Side-chain swaps in a minibinder against a Myxococcia globin

The target, a globin from Myxococcia or one domain of it, had the sequence: MNDPTPPESPYLRLGKEEGIRRLVELFYQYMSELPEAATIRNMHAEDISPMEDKLTVFLTGWMGGPERYRERFGRVIIPAAHEPYPIGSAERDQWLLCMRHALDAVEAEPDLIEMLMPAFTQMAEMCRTIDD

The starting binder, 65 residues long, had the sequence: LREKLKQSILRLLRDLAREDPDFRPVATRAIEYVAADAPYDAIADALQDVHKGALEVGAERRARR

In silico complex, binder last:
């Protein structure tokens, strides 16, 4: 039988770095606007522009685009970067809620959402700092 | 890595390796680096492989449908 052709990367399917930046901007907009996400919003500085840039660059490399995060920010142990913050299961779920809304808002295809959300969930679970 | 964080990461990686055969090789390699107190950059690279592995597993499962 035919070898499966690898699917287009999420980077390409979301519109490269520009599309991922729009996704990240919407993600943080939902974080600021949804009452259900107030706890994680309050963990962020008032000016979220540096966080938007950092997350955009990280997701770009993670999703199959250029690996610019390492060049600009160095290597990161993502769970360690979250150690100072009280992140339990509710905060994990708030993060995932904002990301799902952002994916819906950019009209990501359903099968792309099905691929991305479990991967986001695993990464977010590794960032929990509270055993609840 | 602080000891509490190290043990939390190891627990999650061990659960991942046990529960999901598709992750077992990448999770097992990350466990080795974390348990051995490898340098920060080596642990970061190993965990990045786990994070990227989650996308690869999702793509493979979708392709098999």

The site combined hydrophobic target residues, including Trp62, Ile77, Pro79, Ala119 and Met126, with charged ones such as Glu67, Arg75, Glu83, Asp111 and Glu114. The binder met it mainly through its first and third helices. All structures and binding changes described here were computed, and none was measured at the bench.

Round 1 put isoleucine in place of Leu16, a first-helix residue that grazed the target's Gln122. Predicted binding was essentially unchanged, and the starting design remained the running best. Isoleucine sat more snugly against Gln122, but that contact apparently added little.

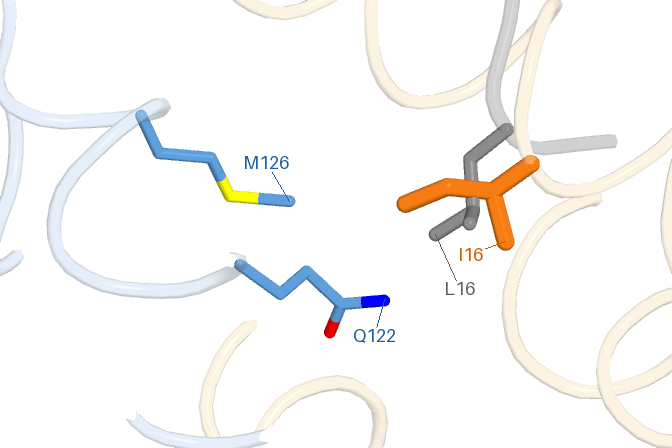
Isoleucine (orange) in place of binder Leu16 (gray), with target Gln122 and Met126 in blue. Throughout, dashed lines are the polar contacts of just the one model drawn; the text goes by what most predictions agree on, which may be fewer bonds.

Round 2 combined phenylalanine in place of Leu13, which rested on the target's Met126, with histidine in place of Ala44, which lay against its Arg75 and Val76. Computed binding went down sharply. The variant could not be placed reliably on the target. Either larger side chain may have crowded the interface.

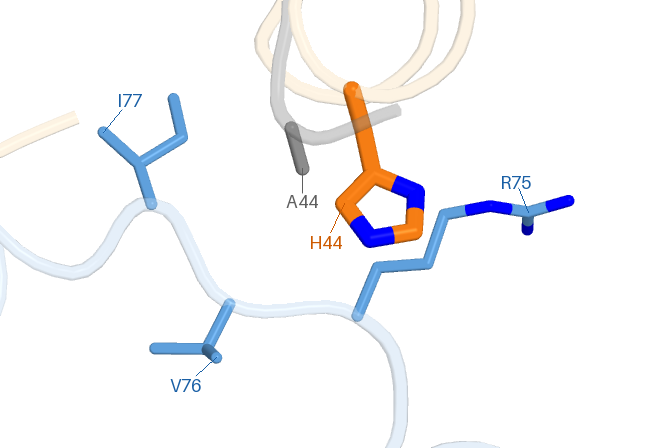
Histidine in place of binder Ala44, overlaid on the earlier pose beside target Arg75, Val76 and Ile77.

Round 3 tried glycine in place of Asp41, a third-helix residue salt-bridged to the target's Arg75. The predicted effect was strongly negative, and no dependable pose emerged. Glycine removes the charge and tends to destabilize helices, and either could account for the loss.

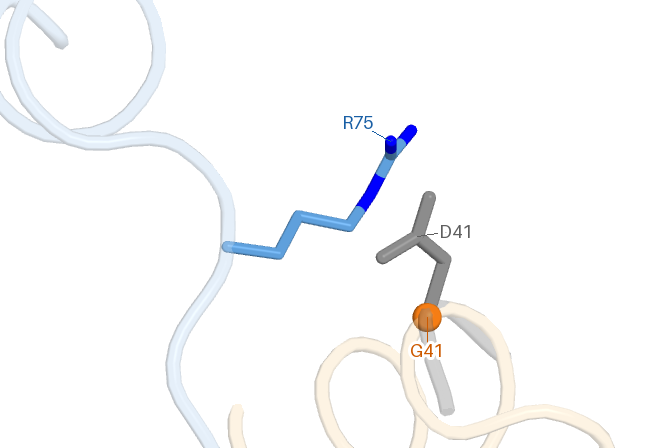
Glycine in place of binder Asp41, overlaid on the earlier pose beside target Arg75.

Round 4 introduced methionine in place of Tyr40 and glutamate in place of His51. Tyr40 had touched the target's Val76 and Ile77 and hydrogen-bonded to the Ile77 backbone, while His51 had touched Met123 and made a backbone hydrogen bond with Trp62. The pair underperformed badly in silico, leaving the binder's position uncertain. Lost hydrogen bonds or a charge in hydrophobic surroundings may have been responsible.

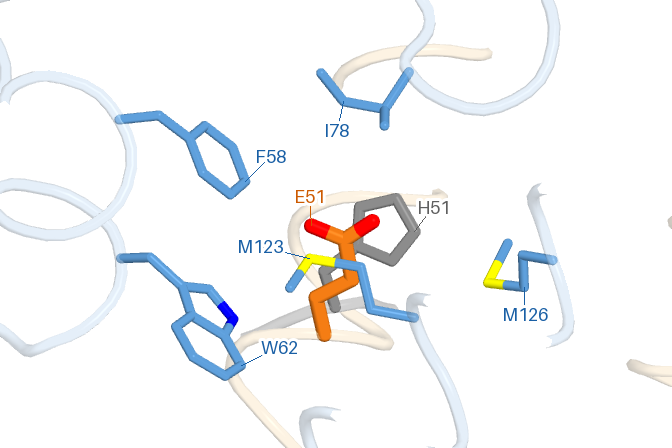
Glutamate in place of binder His51, with target Phe58, Trp62, Ile78, Met123 and Met126.

In round 5, tryptophan went in place of Leu1, which brushed the target's Ile77 and Ala80 from the binder's N-terminus. Predicted binding was weaker. With no trustworthy pose, the contacts offered no explanation.

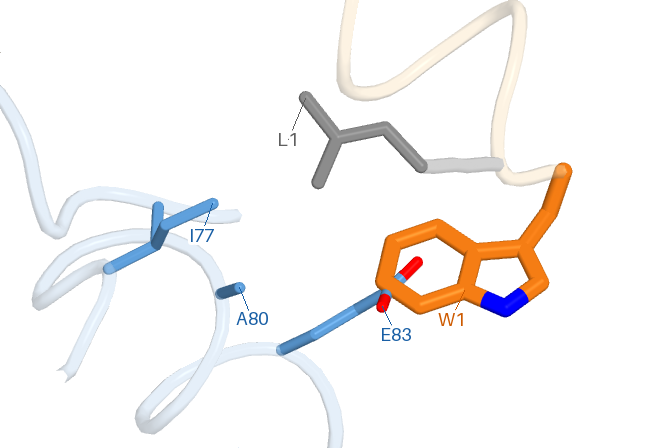
Tryptophan in place of binder Leu1, overlaid on the earlier pose near target Ile77, Ala80 and Glu83.

Round 6 put methionine in place of Val50, a third-helix residue in marginal contact with the target's Gln122. The modelled interaction got much weaker, and the arrangement of the complex was unresolved. Since valine hardly reached the target, the longer side chain may have disturbed the binder's own packing.

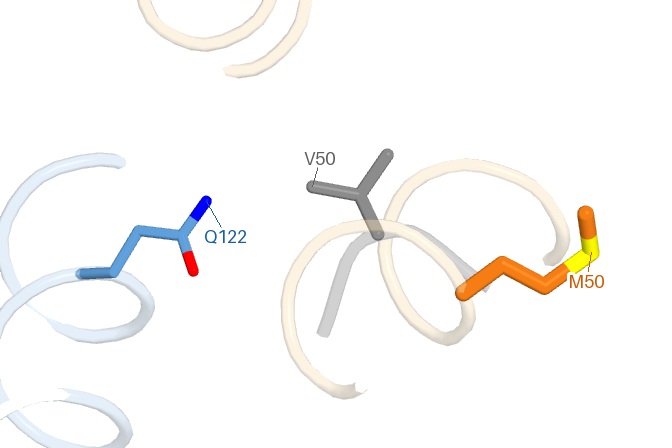
Methionine in place of binder Val50, overlaid on the earlier pose near target Gln122.

Round 7 put methionine in place of Gln48, a third-helix residue that skimmed the target's Phe58 and Trp62. Computed binding went up, and the variant became the running best. Met48 settled against Phe58, probably because a flexible, nonpolar thioether suits an aromatic surface better than a polar amide does.

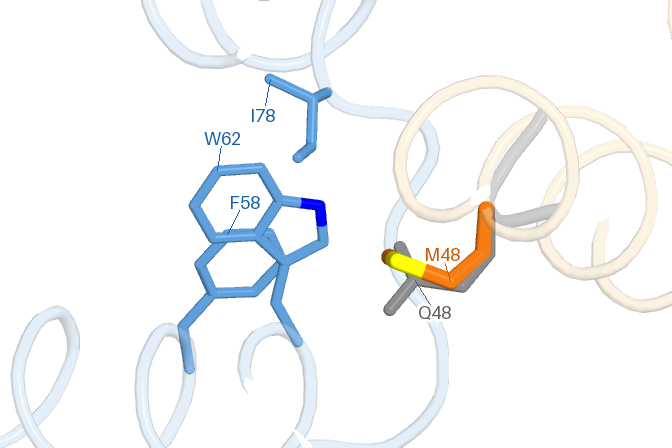
Methionine in place of binder Gln48, with target Phe58, Trp62 and Ile78.

Round 8 tried isoleucine in place of Arg62, late in the third helix, where arginine touched the target's Asp111 and formed a salt bridge with Glu114. Predicted binding was much stronger, and the swap was carried forward. Ile62 lay against both acidic residues. Elsewhere, binder Leu1 met target Ile77, binder Ala59 met Met115, and binder Arg65 took up the salt bridge with Glu114. A compact aliphatic side chain may have let this end of the helix seat better.

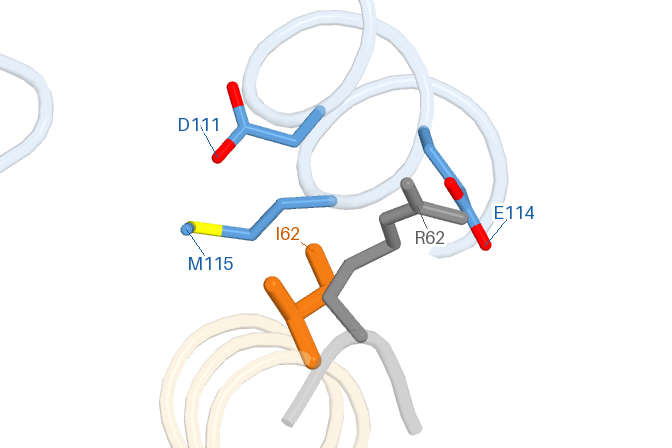
Isoleucine in place of binder Arg62, with target Asp111, Glu114 and Met115.

Round 9 paired lysine in place of Leu5, which covered the target's Pro79, Ala80 and Glu83, with leucine in place of Ala54, which faced its Ala119. The variant underperformed the running best in silico. Lys5 lost Ala80 but hydrogen-bonded to the target backbone at Met126 and Arg128, Leu54 additionally reached Gln122, and binder Leu55 gained Met63. These additions may not have repaid the loss of a hydrophobic side chain at 5 or the extra bulk at 54.

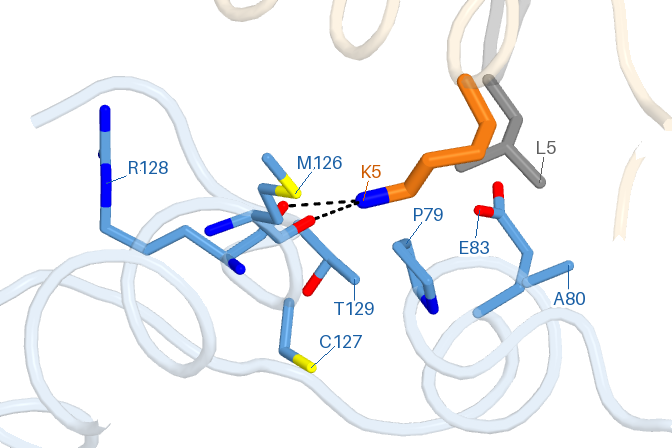
Lysine in place of binder Leu5, with target residues including Pro79, Ala80, Glu83, Met126 and Arg128.

Round 10 put leucine in place of Met48, which leaned on the target's Phe58. Computed binding fell steeply. Leucine still touched Phe58, while binder Leu1 lost target Ile77 and binder Asp41 regained a salt bridge with Arg75. These shifts did not explain so large a drop, though branched leucine may have fitted less well than flexible methionine.

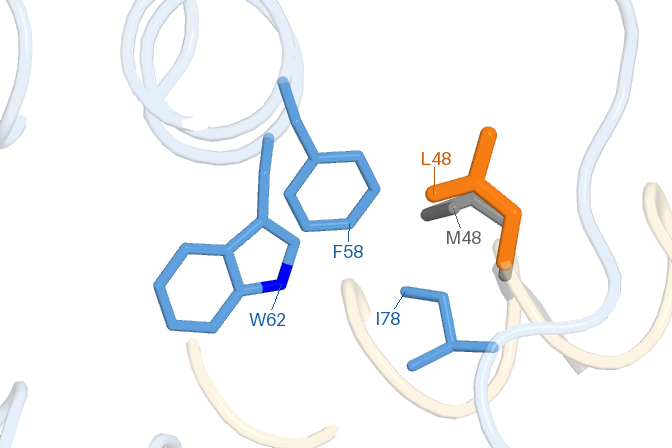
Leucine in place of binder Met48, with target Phe58, Trp62 and Ile78.

In round 11, lysine went in place of Ile62, which lay against the target's Asp111 and Glu114. The predicted effect was large and negative. Lysine formed a salt bridge with Glu114 but lost Asp111. Together with the arginine result, this suggested that nonpolar packing served the position better than a long cationic side chain, despite the acidic neighbors.

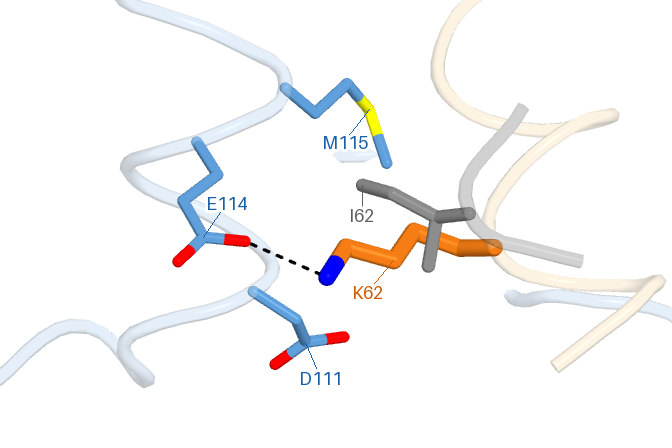
Lysine in place of binder Ile62, with target Asp111, Glu114 and Met115.

Round 12 tested tyrosine in place of Leu55, a third-helix residue touching the target's Trp62 and Ala119. The modelled interaction became far weaker. Tyrosine contacted target Pro10, Trp62 and Met63 and hydrogen-bonded to the Trp62 backbone, but left Ala119. Its ring was probably too large or too polar for this hydrophobic spot.

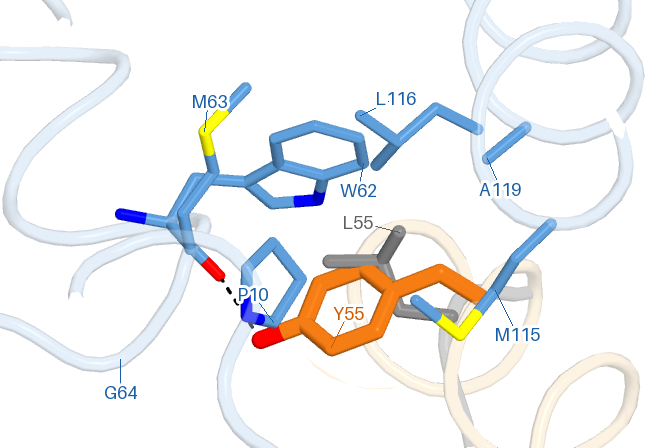
Tyrosine in place of binder Leu55, with target residues including Pro10, Trp62, Met63 and Ala119.

Round 13 combined lysine in place of Leu12, which touched the target's Glu125 and Met126, with methionine in place of Phe23, which met its Gln122 from the second helix. The variant outperformed the running best in silico and replaced it. Lys12 kept both contacts and added hydrogen bonds to the backbone of Glu125 and Arg128, whereas Met23 only grazed Gln122. Binder Arg11 and Asp41 gained salt bridges with target Asp131 and Arg75, respectively, and binder Leu16 closed on Gln122. Lysine's amine plausibly suited backbone carbonyls at the end of a target helix, but neither swap was tested alone.

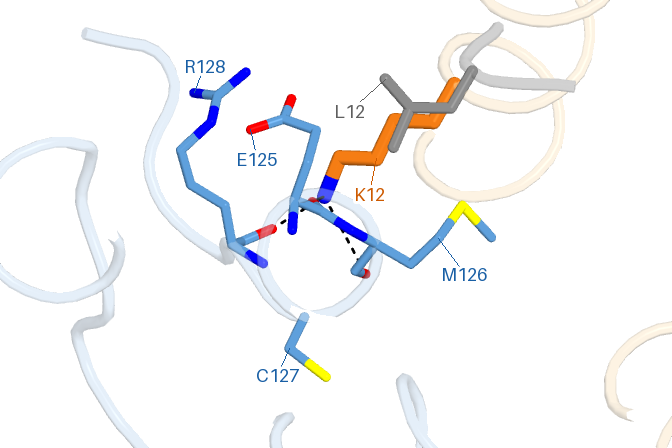
Lysine in place of binder Leu12, with target Glu125, Met126, Cys127 and Arg128.

Round 14 put valine in place of Gly58 and isoleucine in place of Ala59, both of which touched the target's Met115, the glycine only faintly. Computed binding went down. Both new side chains met Met115, with Val58 also reaching target Pro118 and Ile59 reaching Pro10. However, binder Lys12, Leu55 and Ile62 lost packing against Glu125, Leu116 and Asp111, respectively, so the added bulk may have shifted the binder.

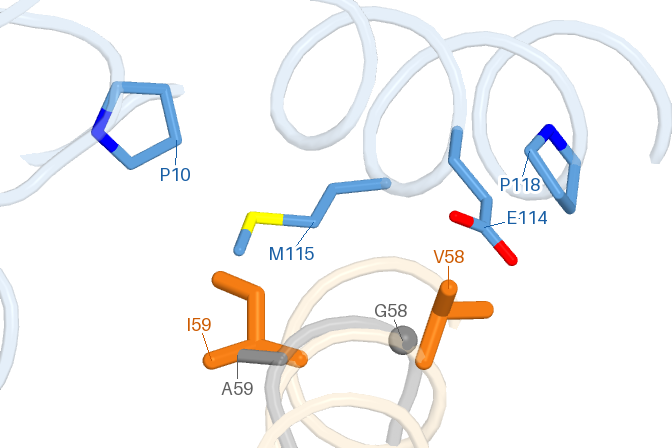
Valine and isoleucine in place of binder Gly58 and Ala59, with target Pro10, Glu114, Met115 and Pro118.

Round 15 tried isoleucine in place of Leu55, which by then touched the target's Trp62, Leu116 and Ala119. The predicted effect was neutral, and leucine stayed. Isoleucine kept Trp62 and exchanged the other two for Pro10 and Met63, apparently an even trade of nonpolar contacts.

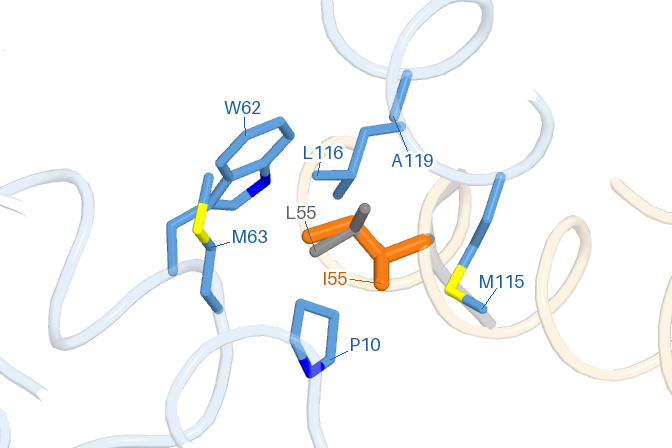
Isoleucine in place of binder Leu55, with target residues including Pro10, Trp62, Met63, Leu116 and Ala119.

Round 16 put valine in place of Leu55, in the same surroundings. Computed binding held roughly level, and the running best stood. Valine touched only the target's Trp62, suggesting that a modest aliphatic group against that ring was sufficient.

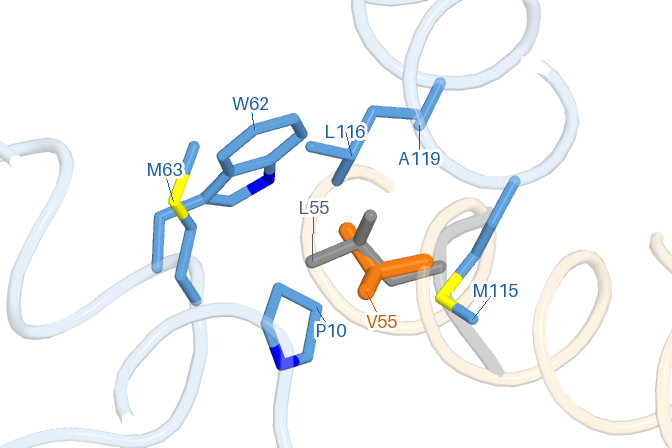
Valine in place of binder Leu55, with target residues including Trp62, Leu116 and Ala119.

In round 17, leucine went in place of Ile62, next to the target's Asp111 and Glu114. The modelled interaction was about as strong as before, and isoleucine was retained. Leucine kept Asp111 and traded Glu114 for Met115, consistent with a preference for aliphatic character over one exact shape.

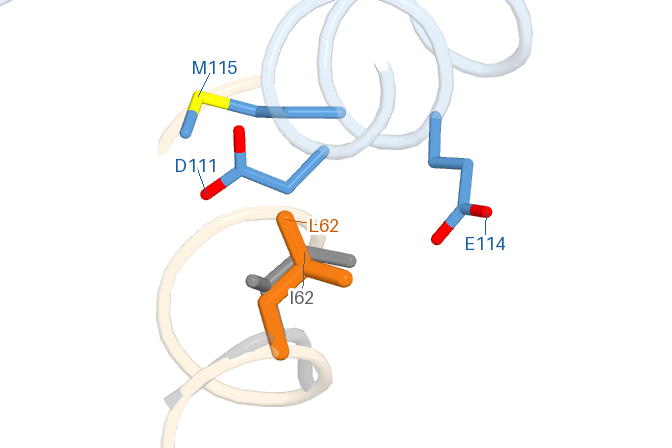
Leucine in place of binder Ile62, with target Asp111, Glu114 and Met115.

Round 18 put phenylalanine in place of both Ala44, which rested on the target's Arg75, and Leu47, which just reached its Ile77 and Met126. Predicted binding was weaker. Phe44 spread over target Arg70, Arg75, Val76 and Ile77, and Phe47 met Ile77 and Pro79. Binder Tyr40 and Lys52 gained hydrogen bonds to the target backbone, but Asp45 lost its salt bridge with Arg75 and Leu5 lost Pro79. One or both rings may have displaced more useful interactions.

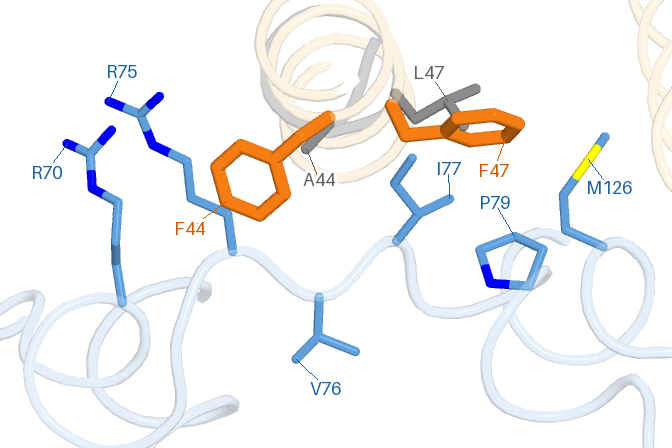
Phenylalanine in place of binder Ala44 and Leu47, with target Arg70, Arg75, Val76, Ile77, Pro79 and Met126.

The best design overall came from round 13. It carried Lys12, Met23, Met48 and Ile62, and its predicted binding was much stronger than that of the start, with a confidently modelled interface.

Its sequence was: LREKLKQSILRKLRDLAREDPDMRPVATRAIEYVAADAPYDAIADALMDVHKGALEVGAERIARR

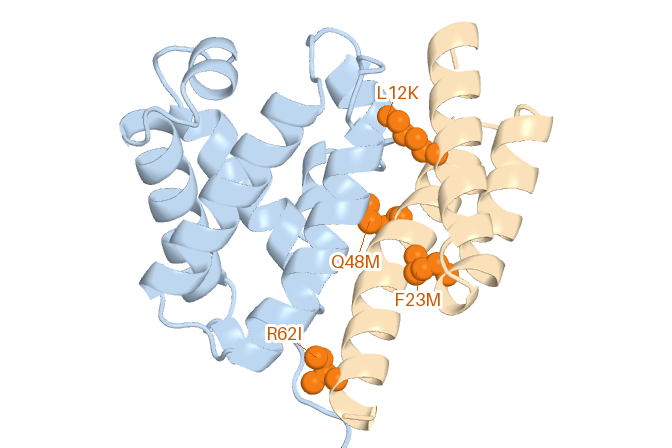
The final complex, with the target pale blue, the binder pale orange and side chains that differ from the start as orange spheres.

Against this globin, the predictions favored a binder whose third helix carried methionine at 48 against target Phe58, leucine, isoleucine or valine at 55 against Trp62, and isoleucine or leucine at 62 beside Asp111. They also favored keeping binder Asp41 opposite target Arg75. Paired swaps gave less direct support for binder Leu5, Tyr40 and His51, and for Lys12 reaching the target backbone. The predictions disfavored positive charge at 62, leucine at 48, tyrosine at 55, methionine at 50 and tryptophan at 1, along with the pairs that enlarged the small residues at 44, 54, 58 and 59. Overall, they preferred well-fitting nonpolar side chains along the third helix to bulkier ones that merely touched more of the target.